The target is the N-terminal domain of a resolvase from Dyadobacter. The site is a largely hydrophobic helical face, together with a nearby strand and a loop near the end of the chain.

Target sequence: MFIGYLPYGAEDIFLEKLQMAGCHQIIKESEAGSNAGLMRLIDSLNEGDVLILCHSSHAGTELDFLNVLIRVGCKCAHFVSIDQDLDTLRDTTFHCAEASH

The binder is a nanobody (VHH), numbered sequentially along its chain, and it starts as: QVQLVESGGGMVQPGGSLRLSCAASGFTFSSNADSWVRRAPGKGPEWVSTILVDSGEVDYADSVKGRFTISRDNAKNTLYLQMNSLKPEDTALYYCAKFTSYRGINGLYWGQGTQVTVSS

The predicted pose of the binder on its target:
Amino acid sequence: MFIGYLPYGAEDIFLEKLQMAGCHQIIKESEAGSNAGLMRLIDSLNEGDVLILCHSSHAGTELDFLNVLIRVGCKCAHFVSIDQDLDTLRDTTFHCAEASH
Amino acid sequence: QVQLVESGGGMVQPGGSLRLSCAASGFTFSSNADSWVRRAPGKGPEWVSTILVDSGEVDYADSVKGRFTISRDNAKNTLYLQMNSLKPEDTALYYCAKFTSYRGINGLYWGQGTQVTVSS
């Protein structure tokens, strides 16, 4: 399943980007300065789901972004960040830690 | 090819300490962020800690704050986890993860894990 995420107050251009990427769902954060909705979304991911962001800053700080990448990997899900041209479906260097065993 | 090798695991009594290491082998490898993730028996993976290479900024899971310290030796490109005041709940297979995003090369690399067992 392709699932998009937007931070609180994201501009409409980013919603359009996620729609163009083919997201089945788009989750918008409900509180300014919070990524609690993103964390709940990650916890609900199934193996093979794809989380899509427009930009790394939409996850929060750089530390937040990298923690998101790790946690999505822990779900054996895929991660896309459009503006960074990051796509774990396309890149052969990503793999799920559990699946490697 | 890049391979990550964890070491330093073992058996220890509650209250004890261990220091885990994670090194890249085979090739020069530069990461932007490094993490520790653990898998306890019968449970899914749990994030433990992350360090940003450039800024040195760190974060920890609530369950390990005050007891575990993540660090790096940048000259050796080696990641460490100092684990103090160990509890039976810390028993798990501990994996390192290294992320790189350099000049259009993106990669999240995982080690094979090192076992930590905390029991009487």

All structures and binding effects here come from computation, and none has been measured. At the start, binder A33, S35 and F99 face the helix around target L66 and I70, while CDR2 gathers around target L63. The later part of CDR3 runs beside the loop at target T93 and F94. Each step applies one or more edits to the incumbent, the best binder so far.

The first step, V58→T + F99→L, is predicted to improve binding. In CDR3, F99 lies against target L66, L69 and F94. Leucine keeps L66 and L69 and trades F94 for I70, which suggests that a branched aliphatic side chain suits this aliphatic stretch of helix. Binder N106 also leaves target F94, but backbone hydrogen bonds appear from binder N106 to target D91 and from binder L108 to target H95. Position 58 in CDR2 only grazes target L63 either way, so L99 is the likelier cause, though the edits are not separated. Both are carried forward.

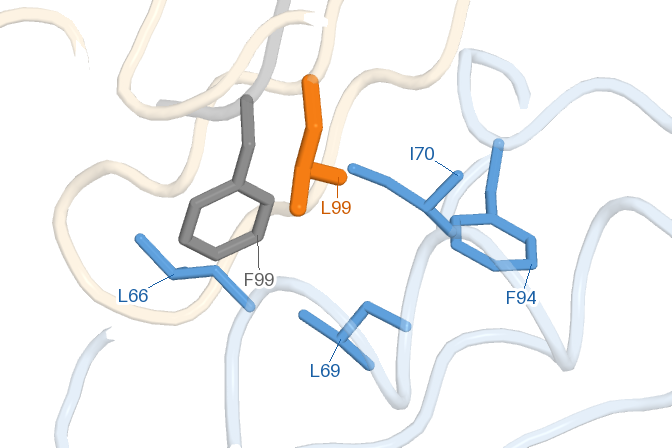
F99→L beside target L66, L69, I70 and F94, with the old side chain gray, the new one orange and target residues blue. Each close-up shows one of several predicted models, with close polar atoms joined by dashes; the text goes by what most predictions agree on, which may be fewer bonds.

Next, N32→L is predicted to improve binding. The polar asparagine in CDR1 hardly reaches target L66, whereas leucine rests against it. Elsewhere, binder L108 gains contact with target G73, and binder W47 loses a hydrogen bond to target N67. This edit stands alone and so earns the credit, probably because it covers a hydrophobic surface with a matching side chain. L32 joins the incumbent.

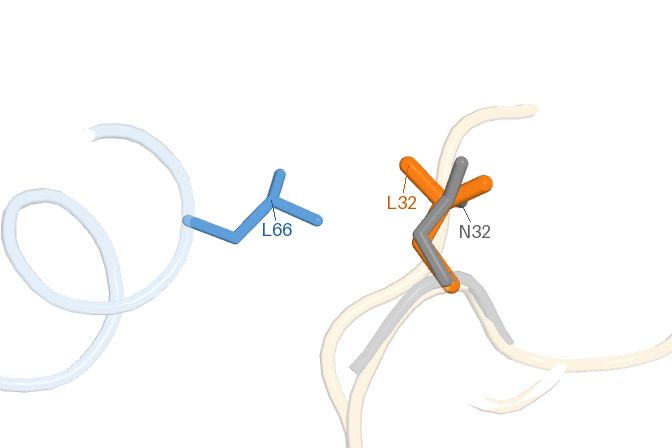
N32→L beside target L66.

The combination E57→V + I105→Y + L108→S is predicted to impair binding greatly. The variant cannot be placed reliably on the target, so only the old contacts are available to reason from. Binder E57 touches target L63, and binder I105 touches target D91. Binder L108 sits among target I70, G73 and F94 while its backbone pairs with target T93 and H95. Losing that hydrophobic side chain is a plausible cause, although the other edits may contribute. The incumbent stays.

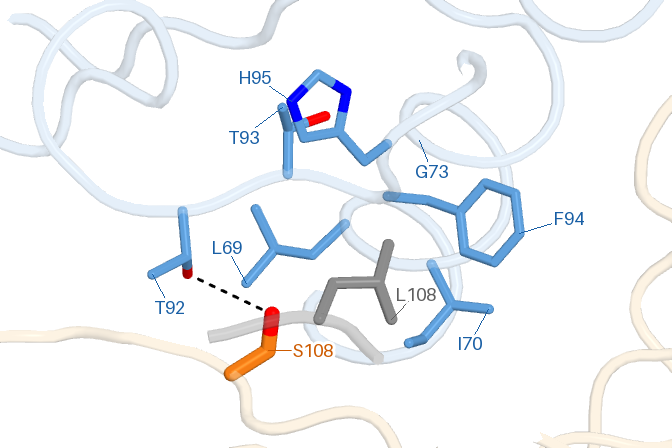
L108→S among target I70, G73, T93, F94 and H95.

With L99→W + I105→N, the design is predicted to suffer a severe impairment of binding and is set aside. No dependable complex emerges. Tryptophan may be too bulky for the space that leucine fills between target L66, L69 and I70, but the replacement of isoleucine beside target D91 could also matter.

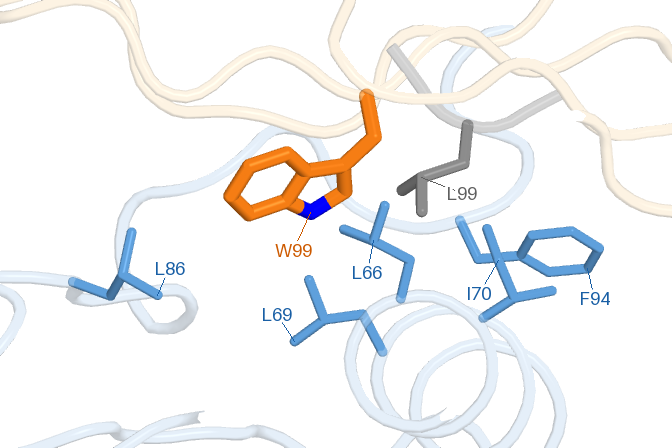
L99→W with target L66, L69, I70, L86 and F94.

The step T58→Y + G107→A + Y109→I is predicted to impair binding strongly. Position 58 remains marginal to target L63. In CDR3, alanine loses glycine's light touch on target T93 and F94, and isoleucine loses tyrosine's contact with target H95. Binder L99 also parts from target I70, and binder N106 gives up its backbone hydrogen bond to target D91. Despite small gains elsewhere, CDR3 appears less well seated. No single edit can be blamed, and none is kept.

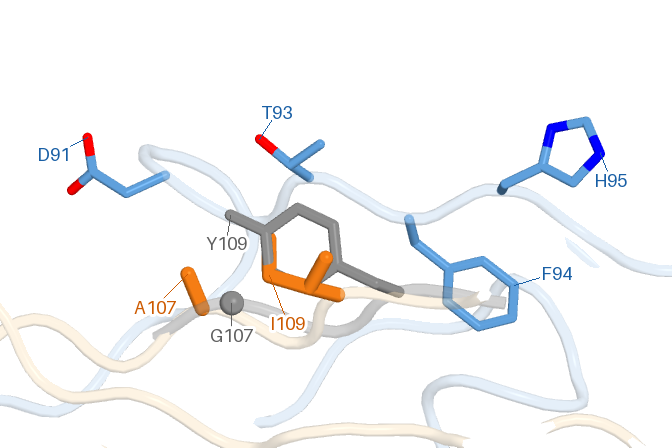
Y109→I and G107→A along target D91, T93, F94 and H95.

Together, L32→T + L99→S are predicted to impair binding sharply, leaving the incumbent in place. The binding geometry becomes uncertain. Both leucines cover target L66, and L99 also reaches target L69 and I70. Smaller, hydroxyl-bearing side chains would presumably leave this patch poorly covered, and its side chains offer them no hydrogen bonds in return.

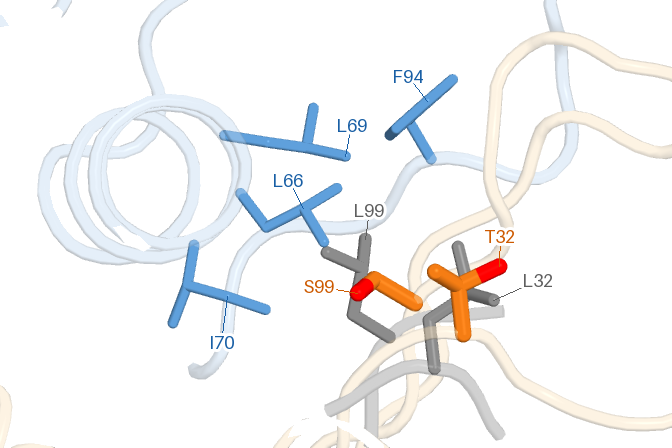
L99→S and L32→T near target L66, L69, I70 and F94.

The next step, L52→F + L99→F + G107→E, is predicted to impair binding greatly. In CDR2, F52 adds target N67 and I70 to its neighbours, and binder F99 adds target F94. However, binder S35 loses target I70, and binder P45 slides from target C74 to K75, while binder E107 only brushes target T93. The larger side chains may push the nanobody out of register, so extra contacts at an edited position need not mean a better fit. The edits are dropped.

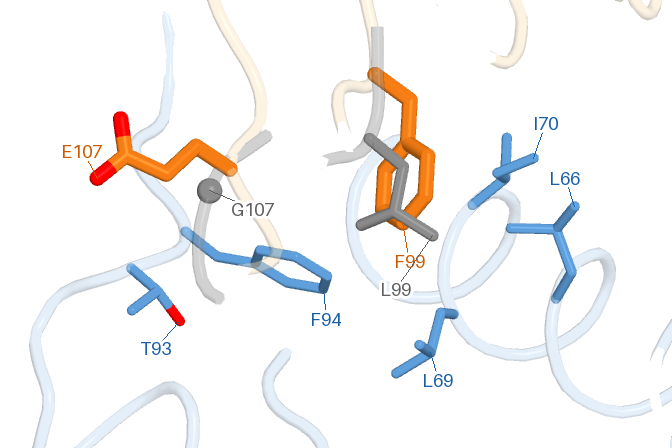
L99→F and G107→E with target L66, L69, I70, T93 and F94.

On its own, G107→F is predicted to impair binding severely. Glycine lies close to target T93 and F94 with little direct contact, and the phenylalanine variant yields no trustworthy arrangement. A reasonable inference is that CDR3 passes too near the target loop to accommodate a ring. The incumbent is unchanged.

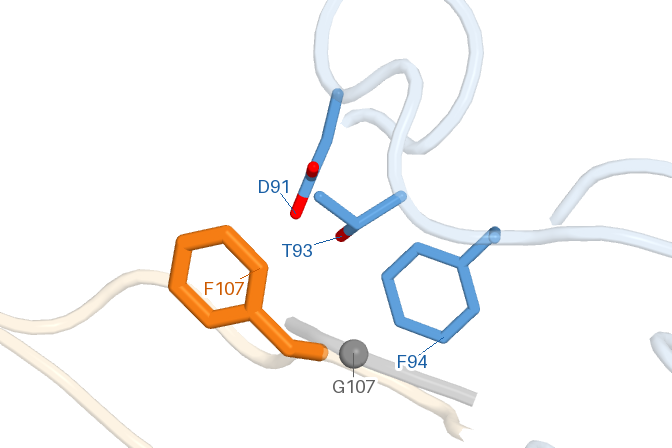
G107→F beside target D91, T93 and F94.

In CDR1, A33→Y is predicted to impair binding by a wide margin. Alanine sits directly against target L66, and with tyrosine the complex is no longer modelled with confidence. There is probably room for a methyl group here but not for a large aromatic side chain. A33 stays.

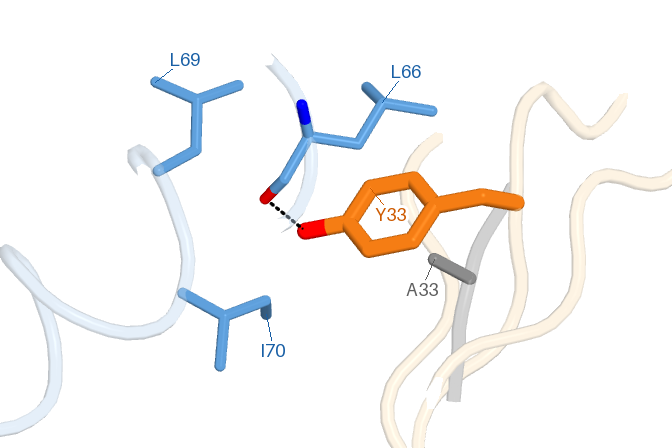
A33→Y facing target L66, L69 and I70.

The set V53→G + E57→N + L99→F is predicted to impair binding heavily and is not kept. No reliable placement is found. Binder V53 has no stable target contact to lose, whereas E57 touches target L63 and L99 lies on the helix. Because the starting design accommodates F99, that edit seems an incomplete explanation, and the contacts do not settle the cause.

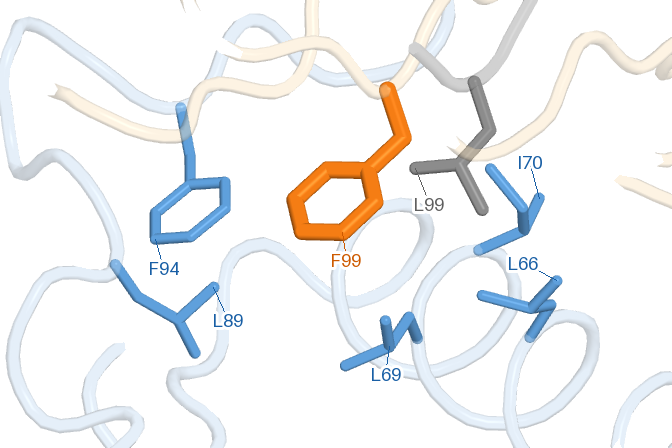
L99→F among target L66, L69, I70, L89 and F94.

Within CDR3, I105→L + G107→N is predicted to impair binding strongly. Leucine fails to hold isoleucine's contact with target D91, and the new asparagine only skims that residue. Between them, binder N106 loses its hydrogen bonding to D91, and further off binder L99 loses target I70. Even modest changes here seem able to unsettle the loop, though the share of each is unknown. The incumbent holds.

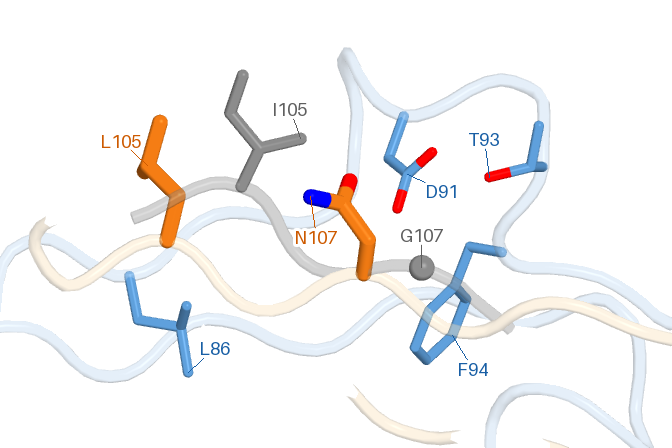
G107→N and I105→L near target L86, D91, T93 and F94.

The step L32→I + N106→Y + G107→S is predicted to improve binding. Isoleucine keeps the contact with target L66. Tyrosine gives up asparagine's hydrogen bonds to target D91 and T93 and instead lies against the hydrophobic cluster of target F65, L69 and L86. Serine fits against target T93 and hydrogen-bonds to it, while framework R39 of the binder regains a salt bridge with target E98. Burying a ring while keeping a polar link to the loop plausibly explains the gain, though no edit is isolated. All three enter the incumbent.

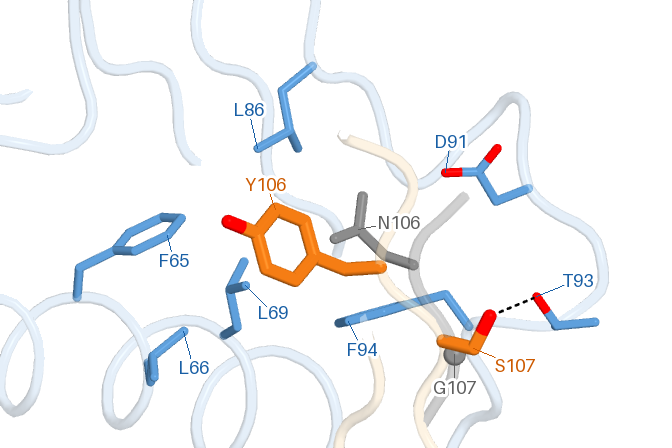
N106→Y and G107→S with target F65, L69, L86, D91 and T93.

From there, S35→L + Y106→F is predicted to impair binding greatly, and both edits are discarded. The variant's position on the target is uncertain. The small S35 in CDR1 already meets target I70, so leucine may crowd it. Phenylalanine retains the ring that faces target F65, L69 and L86 and looks the milder change, but a role for tyrosine's hydroxyl cannot be excluded.

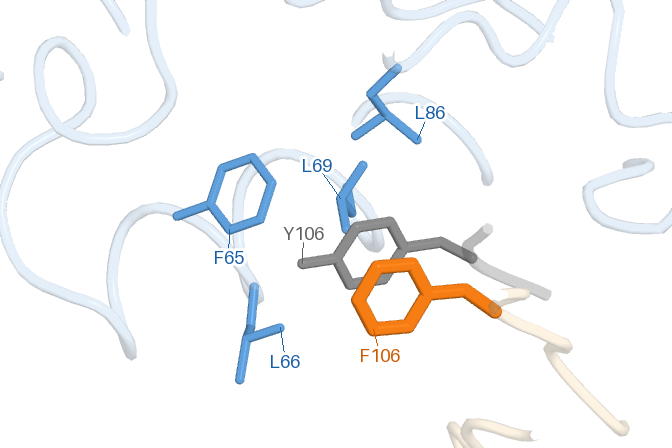
Y106→F beside target F65, L66, L69 and L86.

The combination I32→N + V53→G + Y106→N is predicted to impair binding. Binder N32 scarcely reaches target L66, and position 53 still has no steady partner. Binder N106 recovers hydrogen bonds to target D91 and touches target L86 and T88, but leaves F65 and L69. Those polar bonds apparently do not repay the lost hydrophobic contact at positions 32 and 106. The incumbent remains.

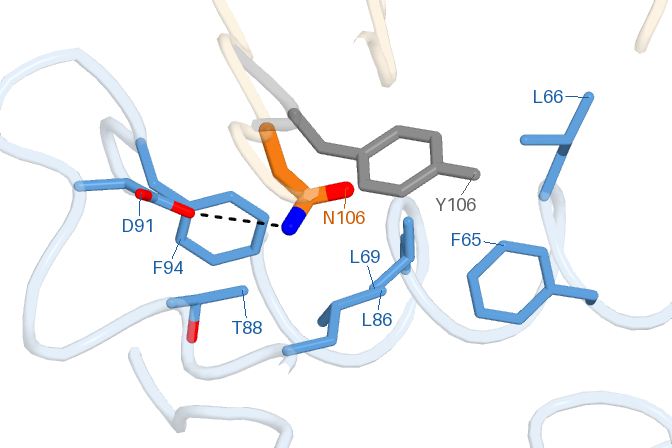
Y106→N with target F65, L69, L86, T88 and D91.

Next, I32→N + Y106→N + S107→R is predicted to impair binding severely and is not adopted. Binder N32 loses target L66, and binder N106 retains only target L86. Arginine exchanges serine's hydrogen bond to target T93 for a glancing contact with T92, and binder L108 and Y109 lose their links to target H95. The previous step shares both asparagines and costs less, which points toward arginine as the added burden, although the variants also differ at position 53.

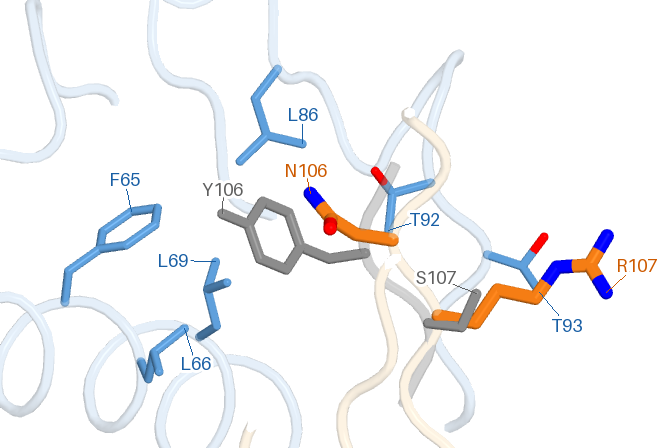
Y106→N and S107→R near target F65, L69, L86, T92 and T93.

Taken alone, S107→M is predicted to impair binding greatly. Methionine rests against target T92, and the hydrogen bond to target T93 disappears. The effect spreads, as binder R39 loses its salt bridge with target E98 and binder L99 loses target I70. A long side chain here probably displaces CDR3, in keeping with the other bulky replacements at this position. S107 stays.

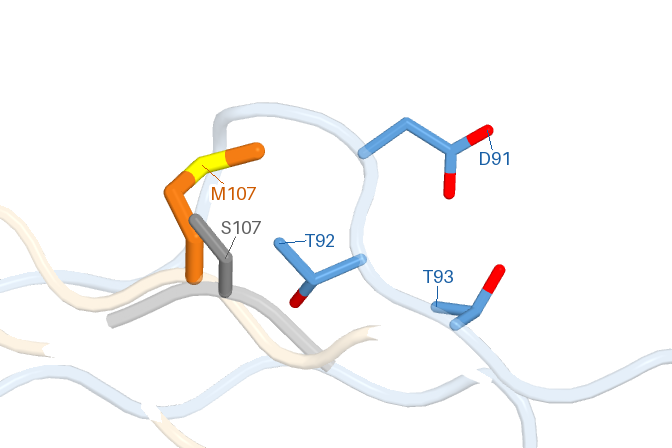
S107→M beside target D91, T92 and T93.

The best design overall is the incumbent from the twelfth step, which differs from the start by N32→I + V58→T + F99→L + N106→Y + G107→S. Together these edits are predicted to improve binding greatly, and the interface is modelled with confidence.

Final sequence: QVQLVESGGGMVQPGGSLRLSCAASGFTFSSIADSWVRRAPGKGPEWVSTILVDSGETDYADSVKGRFTISRDNAKNTLYLQMNSLKPEDTALYYCAKLTSYRGIYSLYWGQGTQVTVSS

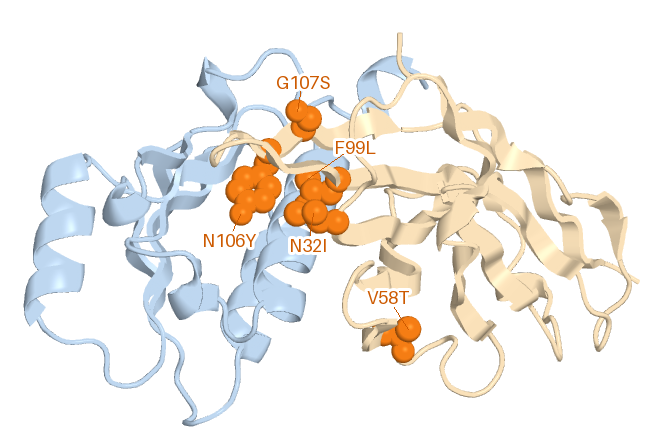
The whole final complex, with the target pale blue, the binder pale orange and side chains that differ from the start as orange spheres.

For this target, the predictions favor hydrophobic cover of the helix with side chains of the right size. That means leucine or isoleucine at binder position 32 against target L66, and leucine at 99 against target L66, L69 and I70. The best design also sets Y106 against target F65, L69 and L86, and keeps L108 between target I70 and F94. Polar links border this core: binder S107 to target T93, the backbone of binder L108 to target T93 and H95, binder T50 to target N67, and binder R39 to target E98.

The clearest things to avoid, supported by single edits, are a large ring at binder position 33 and bulky side chains at 107, where glycine is tolerated and serine appears in the best design. More tentatively, because the evidence comes from combined edits, the predictions favor keeping position 35 small, retaining L52, E57, I105 and Y109, and avoiding aromatic residues at 99 and small polar ones at 32, 99 and 108.